Learning to fit an antibody to a Trypanosoma dynein light chain

The starting design is an antibody Fv whose two chains, VH and VL, straddle a helix and a nearby loop on the Trypanosoma dynein light chain roadblock.

Target: MTSERVESVLELITYTKGVAGAVVCNRNGEPIRDSFQDLDRNRAVAYSNMAADLARDAALLFSADESLDAVRVRSLNNEIIIKCHEEFLLVVIQELTK

Starting design: VH: QVQLQQSAAELARPGASVKMSCKASGYTNTVLVIHWIKQRPGQGLEWIGYIVIQTGASEYNQKFRDKTTLTADKSSSTAYMQLSSLTSEDSAVYYCAREKFPHRSFDYWGQGTLVTVSA VL: QAVVTQESALTTSPGETVTLTCRSSTGAVTTSYWVNWVQEKPDHLFTGLIGGTSHRIPGVPARFSGSLIGDKAALTITGAQTEDEAIYFCALGINHRWVFGGGTKLTVL

Co-folded model of the target and the binder:
């Protein structure tokens, strides 16, 4: 996957209704690209680390021949979606509408 | 170099509608986010809304939701804004501006379209 | 809806450092806001200066910088030049919606 393809995906996701931010990271929790501004870059690192840990642990809930597709974590006002794709994770932070 | 070319000035009567355009050229991005901004004579700027040309996704300032309709033509890289039920309050210059990912910068602006509403 | 407030006018001299501010009626301008700074020169010539609160748009002179200072967004011109005489608008973005400030007329004498 080229860096231009990742940039294009993040741009499209950013302009999806309700999306507050997005990060692409590897399975080790290292961020590759994100939608956060420079002064808020620590959020990309935090989400990447957390997403890698959650995806690794959630995969243990399923048999070895079933690949984890996604993890959804919902709070009162937000949802975090971790989409698993090959060696990458796409993390989407979404505000819930009432 | 990115350029935003806006359509010519409009003269209209109260109660009519006008539709203006903003054509983008010289860009290489796969996503083109076009904002619309109103400036009345001697006054500041009001944000109207935006549209993503490739997807039609849009967002409006609540103040303008019943006044404006944003559309786009992906094949011509053109955004459109229609103003309905015109009043003298709608007399202004209307700008389009591109928002660039990832910093969401309003980096390029059109030259503006003057709308004059007179009885 | 938030009201975004800027100084109506500021005067400076060539070579001086001047800071323009941008305040929100709803509270502090935090890192959850996206901040744009835009310059309007005569004949309605609009040029983007800063996006993402502190990111200088390519081609913009290095004397322009953006930051958060206290509860406000700020545009600092370090070593103002006579050509910097213009109207400067900030725009605050949150939840995909934007509000412009009233603009600051900067005079360079």
């Amino acid at each position: 996957m080229t860096s231009e393809r990742v940039e294009s995906v993040l741009e499209l996701i950013t302009y999806t209704k309700g999306v507050a931010g997005a990060v692409v990271c590897n399975r080790n929790g290292e961020p590759i690209r994100d939608s956060f501004q420079d002064l808020d870059r620590n959020r990309a690192v935090a989400y990447s680390n957390m997403a890698a840990d959650l995806a690794r642990d959630a995969a243990l809930l399923f048999s070895a021949d079933e690949s984890l597709d996604a993890v959804r974590v919902r709070s009162l006002n937000n949802e975090i979606i971790i989409k698993c794709h090959e060696e990458f994770l796409l993390v989407v932070i979404q505000e819930l509408t009432k | 170099q990115v350029q935003l070319q806006q359509s010519a000035a409009e003269l209209a009567r109260p109660g009519a509608s006008v539709k203006m355009s903003c054509k983008a050229s010289g860009y290489t991005n796969t996503v083109l986010v076009i904002h619309w901004i109103k400036q009345r004579p001697g006054q500041g700027l009001e944000w109207i809304g935006y549209i993503v040309i490739q997807t039609g996704a849009s967002e409006y300032n609540q103040k303008f939701r019943d006044k404006t309709t944003l559309t786009a033509d992906k094949s011509s890289s053109t955004a459109y804004m229609q103003l309905s039920s015109l009043t003298s309050e709608d007399s202004a210059v209307y700008y389009c501006a591109r928002e660039k990912f990832p910093h969401r910068s309003f980096d390029y602006w059109g030259q503006g379209t003057l709308v004059t509403v007179s009885a | 809806q938030a009201v975004v407030t800027q100084e109506s006018a500021l005067t400076t001299s060539p070579g001086e450092t001047v800071t323009l501010t941008c305040r929100s009626s709803t509270g502090a301008v935090t890192t959850s806001y996206w901040v744009n700074w835009v310059q309007e020169k005569p004949d309605h010539l609009f040029t983007g200066l800063i996006g993402g609160t502190s990111h200088r748009i390519p081609g913009v002179p290095a004397r322009f910088s953006g930051s958060l200072i206290g509860d406000k967004a700020a545009l600092t011109i370090t070593g103002a030049q006579t050509e910097d005489e213009a109207i400067y608008f900030c725009a605050l973005g949150i939840n995909h919606r934007w509000v412009f400030g009233g603009g600051t007329k900067l005079t360079v004498l």

Residues are numbered sequentially along each chain, without an antibody numbering scheme. VH covers the target helix: VH T30 hydrogen-bonds to target S8, VH V31 and F101 lie near target E11, and VH V33, Y50, V52 and E99 surround target Y15. VL meets the target loop from F36 to D40 and also reaches the helix at target T14.

Every contact and outcome here reflects a computed picture of the interface, with no laboratory measurement behind it. Each candidate is made from the best design so far, the incumbent, and compared with it.

1. The candidate combines VH F101V and VL T31S. VH F101 rests against target E7, L10, E11, T14 and S35, while VL T31 makes a backbone hydrogen bond with target Q37 and touches L39 and D40. With these smaller residues, does the binder hold on any differently? Result: Yes, its predicted hold is far weaker. It has no reliable placement on the target, and either replacement could be responsible.

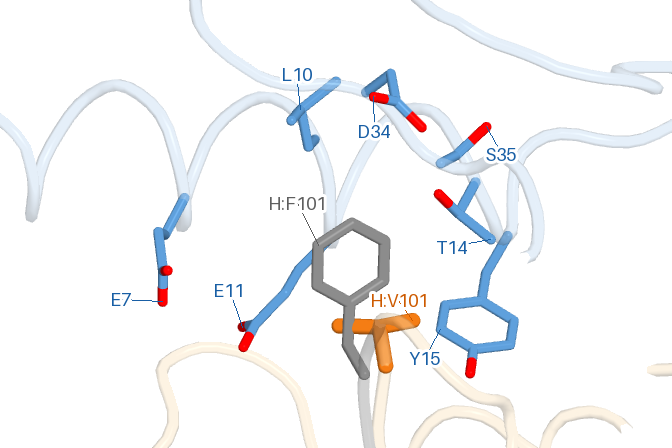
VH F101V is shown near target E7, L10, E11, T14 and S35, with the old side chain gray, the new one orange and target residues blue. In every panel, a dashed line is a polar contact in that particular model; the text follows the consensus of the predictions, so the two can differ.

2. VH V33I enlarges a residue touching target Y15, and VL N95V replaces an amide lying against target E95. Is this candidate worse at binding than the incumbent? Result: No, it is predicted to be about equivalent, and the incumbent stays. VH I33 still meets target Y15, while VL V95 touches target A20 as well as E95. The added contact brings no evident gain for the pair.

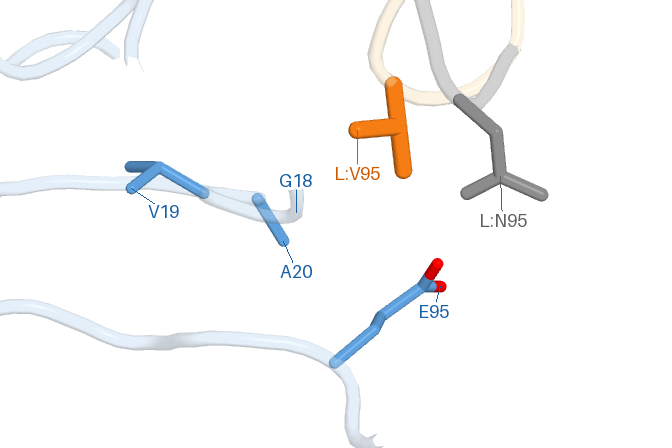
VL N95V is shown beside target G18, V19, A20 and E95.

3. VH F101I alone replaces the CDR-H3 ring that spans the target helix and S35. Should it go into an affinity-maturation round? Result: No, it is predicted to undermine binding severely. No dependable bound arrangement emerges. Isoleucine is also hydrophobic, so this site probably needs the reach or flat face of phenylalanine as well.

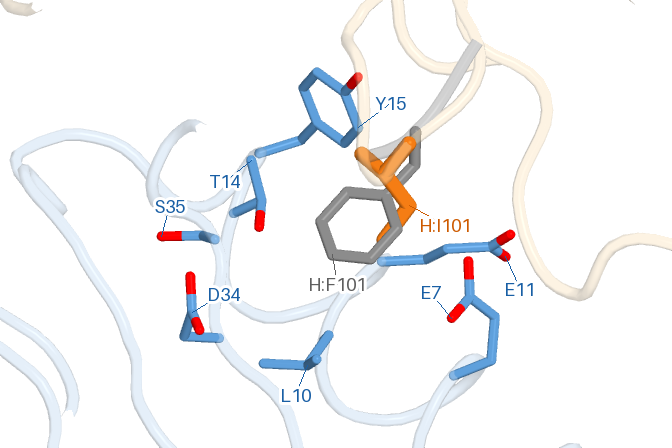
VH F101I is shown with target E7, L10, E11, T14 and S35.

4. VH V33L changes a neighbor of target Y15, and VL W34Y changes the ring lying on target F36 and Q37. Does swapping them in alter the hold? Result: Yes, the modelled hold is much poorer, and the binder's position becomes uncertain. Tyrosine may cover the loop less well than tryptophan, or leucine's branching may fit badly where valine and isoleucine are accepted. The pair cannot tell us which.

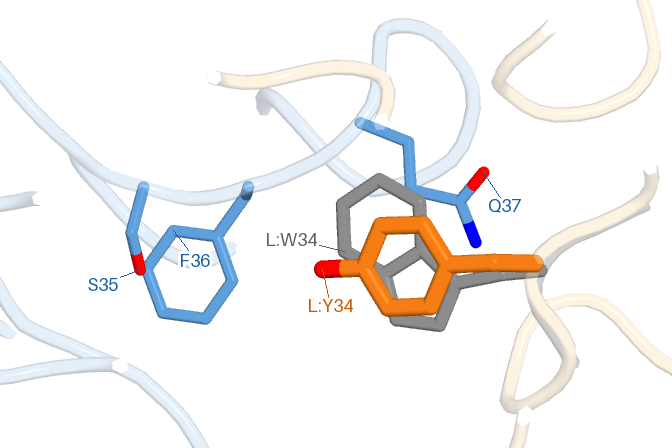
VL W34Y is shown beside target S35, F36 and Q37.

5. VH V31H replaces a valine nestled against target E11 and L12, while VL G52Q adds a side chain where glycine grazes target Q37. Does this candidate bind worse than the incumbent? Result: Yes, far worse in the prediction, with no trustworthy complex to inspect. Both replacements add bulk close to the target, so crowding at either site is plausible.

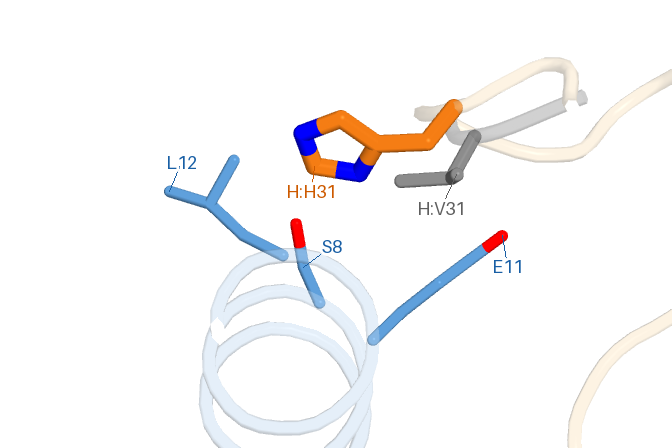
VH V31H is shown with target S8, E11 and L12.

6. VH F101E puts a carboxylate in place of the ring that touches target E7, L10, E11, T14 and S35. Is it one to take forward? Result: No, computed binding falls sharply, and the binder finds no settled position. Repulsion from target E7 and E11 may contribute, but uncharged isoleucine also fares badly, which points to loss of the ring as the shared problem.

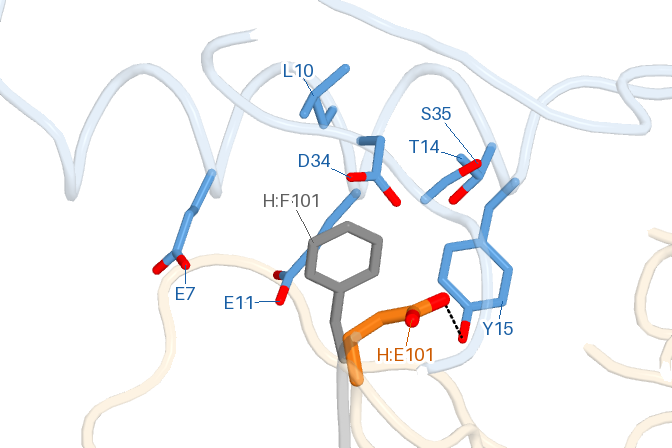
VH F101E is shown near target E7, L10, E11, T14 and S35.

7. VH E99D shortens an acidic side chain that both hydrogen-bonds to target Y15 and leans against it. Does the binder hold on any differently? Result: Not really; the prediction is much as before, so the incumbent remains. VH D99 keeps the hydrogen bond but gives up the packing, suggesting that this packing contributes little.

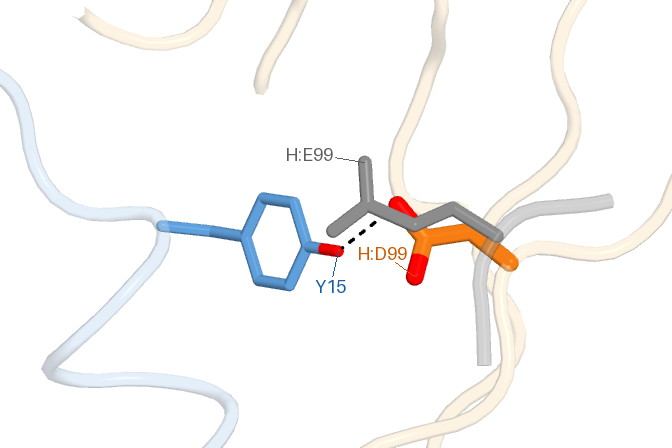
VH E99D is shown beside target Y15.

8. VH V31K puts lysine at the contact with target E11 and L12, and VH E99F puts a ring in place of the hydrogen-bond partner of target Y15. Is the pair worse at binding than the incumbent? Result: Yes, it is predicted to be much worse. Any salt bridge or ring stacking remains speculative because the placement is unreliable. Either larger side chain might be too bulky.

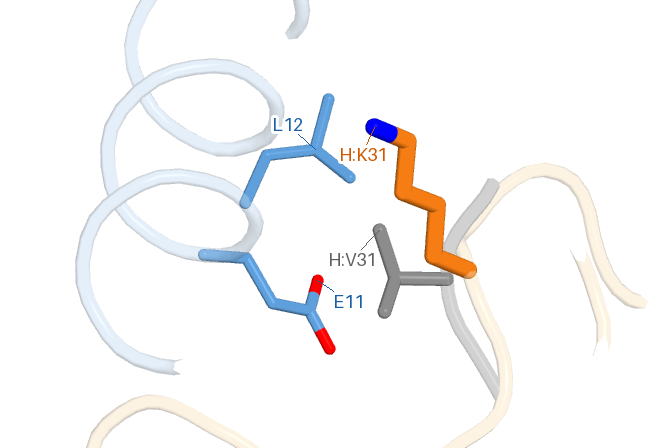
VH V31K, laid onto the earlier design's pose, is shown with target E11 and L12.

9. VH F101L replaces the ring against the target helix and S35, while VL N95Y introduces a ring at the contact with target E95. Do they belong in affinity maturation? Result: No, they are expected to damage binding greatly, and no convincing complex forms. The VL replacement may share the blame, though the outcome fits the other losses of VH F101.

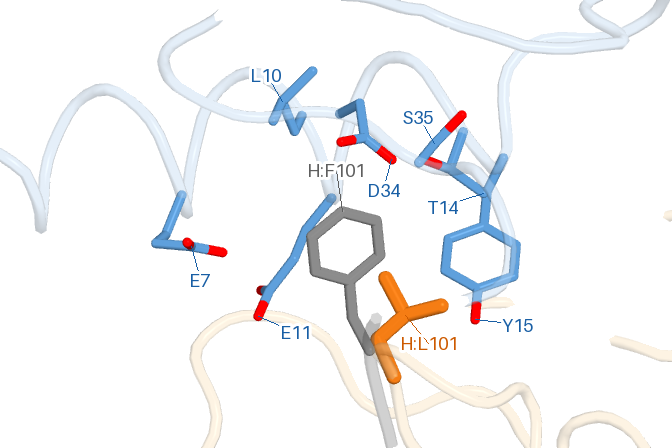
VH F101L is shown with target E7, L10, E11, T14 and S35.

10. VL S54I replaces a CDR-L2 serine that only brushes target L39. If we swap it in, does the hold change? Result: Yes, the binder is predicted to hold on better, and this candidate becomes the incumbent. VL I54 packs against target L39, and neighboring VL H55 gains a hydrogen bond to target D38. A branched hydrocarbon probably offers the target leucine a better partner than a small hydroxyl does.

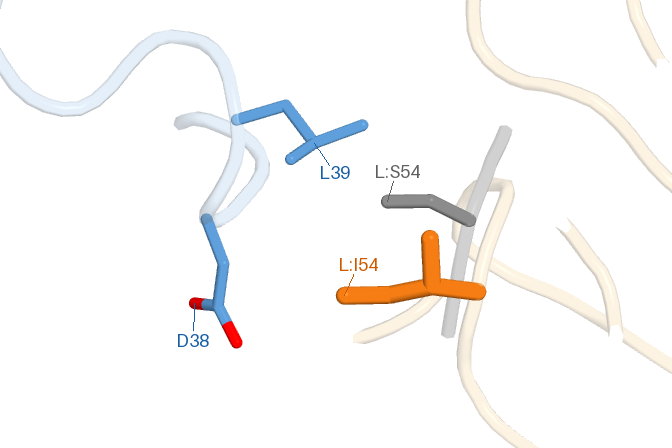
VL S54I is shown beside target D38 and L39.

11. VH E99L puts a nonpolar side chain where glutamate touches and hydrogen-bonds to target Y15. Is this candidate worse at binding than the incumbent? Result: No, modelled binding is better, and VH E99L is kept alongside VL S54I. The leucine only skims target E11 and Y15, but contacts shift around it. VH V31 trades target Y15 for S8, VH Y50 gains target Y15, VL I54 gains target D38, and VH F101 loses target T14 and Y15. Since aspartate makes little difference and the phenylalanine candidate fares badly, the benefit may come from removing a charge near target E11 without adding much bulk.

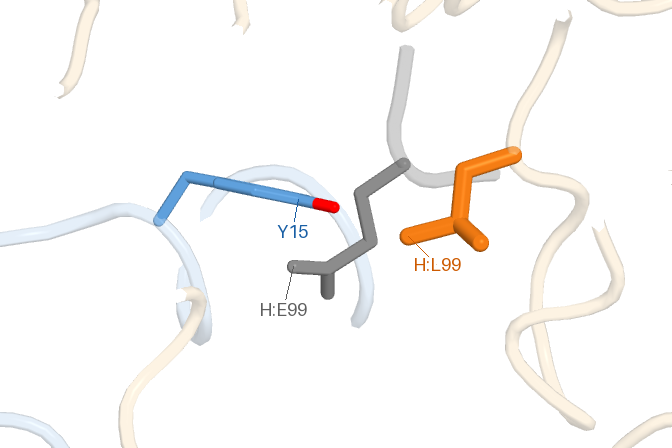
VH E99L is shown next to target Y15.

12. VL H96V replaces a CDR-L3 histidine that hydrogen-bonds to the backbone of target T14 and rests on T14 and Y15. Should it go into the maturation round? Result: No, it is predicted to weaken binding. VL V96 retains only target Y15. Elsewhere, VL W34 gains target S35 and VL H55 bonds to target D38, while VL I54 loses that residue. Valine's side chain cannot hydrogen-bond, so the missing backbone link is a likely cost.

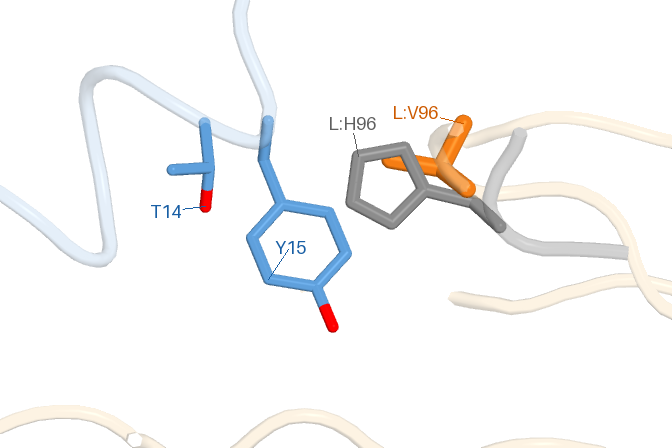
VL H96V is shown with target T14 and Y15.

13. VH Y50H shrinks a ring lying against target Y15, and VH R104K changes a residue in glancing contact with target T14 and S35. Does the binder hold on any differently? Result: Yes, it loses some of its predicted hold. VH H50 still meets target Y15, but VH K104 has no lasting contact, and VL T31 and I54 lose their packing against target D40 and D38, respectively. Either replacement may disturb how the whole Fv sits.

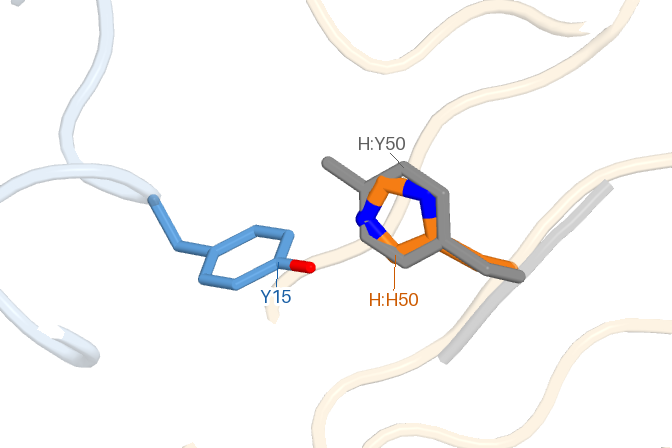
VH Y50H is shown beside target Y15.

14. VH N29S changes a CDR-H1 residue with no consistent target contact, and VL Y33H changes a CDR-L1 residue that makes a backbone hydrogen bond with target Q37. Is binding worse than the incumbent's? Result: No, it is predicted to be better, and both replacements carry forward. Neither new residue touches the target steadily. VL T31 gains packing against target Q37, while VL L68 and H96 lose theirs against target L39 and T14, respectively. These contacts do not explain the gain or show which replacement supplies it.

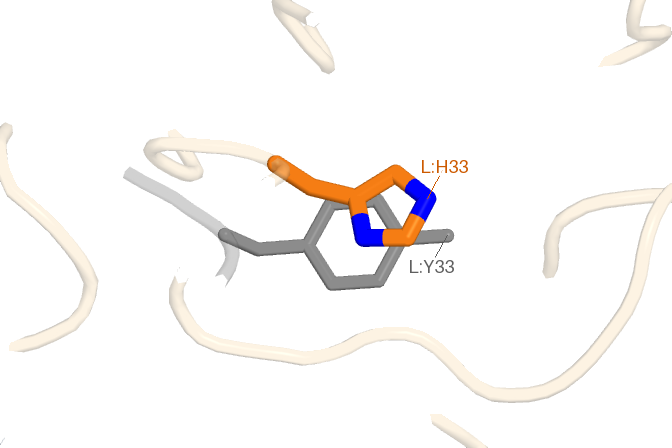
VL Y33H is shown with no target residue close enough to draw.

15. VH P102T replaces a CDR-H3 proline that lightly touches target D34 and S35, and VL I94T changes a CDR-L3 residue without a stable target contact. Should the pair go forward? Result: No, predicted binding is far poorer. VH T102 grazes target E7, and VL T94 makes no steady contact. VH F101 and VL H96 gain packing against target T14, and VH R104 bonds to the backbone of target S35. However, VL T31 loses target D40, and VL T53 loses its hydrogen bond to target Q37. Proline's rigidity or isoleucine's internal packing may help keep the binding loops aligned.

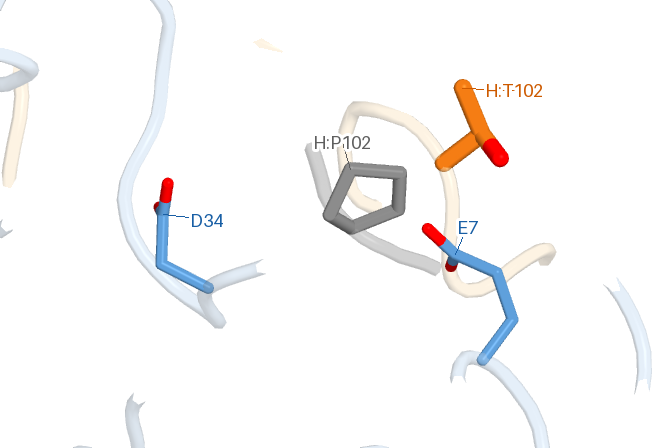
VH P102T is shown near target E7 and D34.

16. VH S58A removes a hydroxyl from a CDR-H2 residue with no persistent target contact. Does the hold change? Result: Not really; computed binding is about the same, and the incumbent stays. The alanine does not engage the target either, which probably explains the indifference.

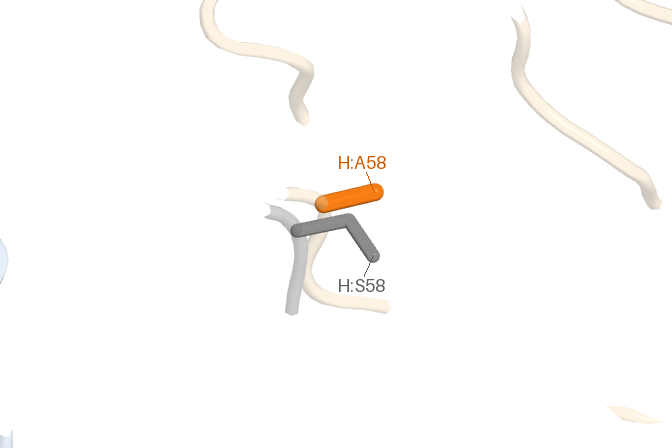
VH S58A is shown with no target residue within drawing distance.

The best design overall is candidate 14, carrying VH N29S and E99L with VL Y33H and S54I. It is predicted to bind far better than the start, and its interface is modelled with confidence.

Final design: VH: QVQLQQSAAELARPGASVKMSCKASGYTSTVLVIHWIKQRPGQGLEWIGYIVIQTGASEYNQKFRDKTTLTADKSSSTAYMQLSSLTSEDSAVYYCARLKFPHRSFDYWGQGTLVTVSA VL: QAVVTQESALTTSPGETVTLTCRSSTGAVTTSHWVNWVQEKPDHLFTGLIGGTIHRIPGVPARFSGSLIGDKAALTITGAQTEDEAIYFCALGINHRWVFGGGTKLTVL

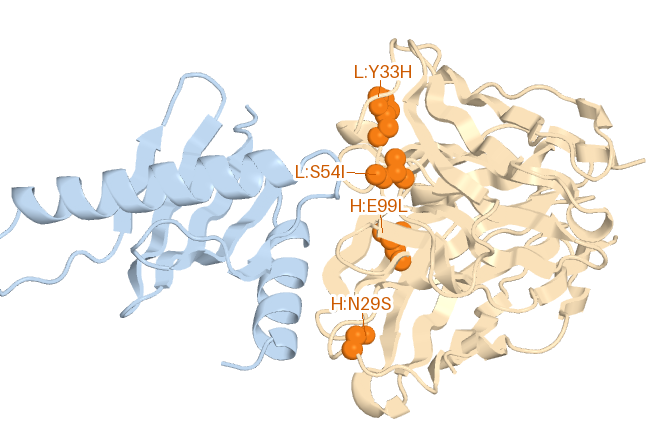
The final complex is shown with the target pale blue, the binder pale orange and side chains that differ from the start as orange spheres.

What does this target want from a binder? Along its helix, the predictions most clearly favor phenylalanine at VH 101. They also favor a hydrogen-bonding histidine at VL 96, facing the backbone of target T14, and an uncharged, medium-sized leucine at VH 99. The favored design keeps VH T30 bonded to target S8, compact VH V31 against the helix, and VH V33, Y50 and V52 around target Y15.

At the target loop, the predictions favor hydrophobic isoleucine at VL 54 against target L39, with VL T31 and T53 hydrogen-bonding to target Q37 and the broad ring of VL W34 beside it. VH S29 and VL H33 are favored as a pair, for unclear reasons.

The predictions argue against aliphatic or acidic replacements for VH F101 and against losing the VL H96 hydrogen bond. More tentatively, because the evidence comes from paired replacements, they discourage extra bulk at VH 31, VH 99 or VL 52, smaller rings at VH 50 or VL 34, and removal of VH P102.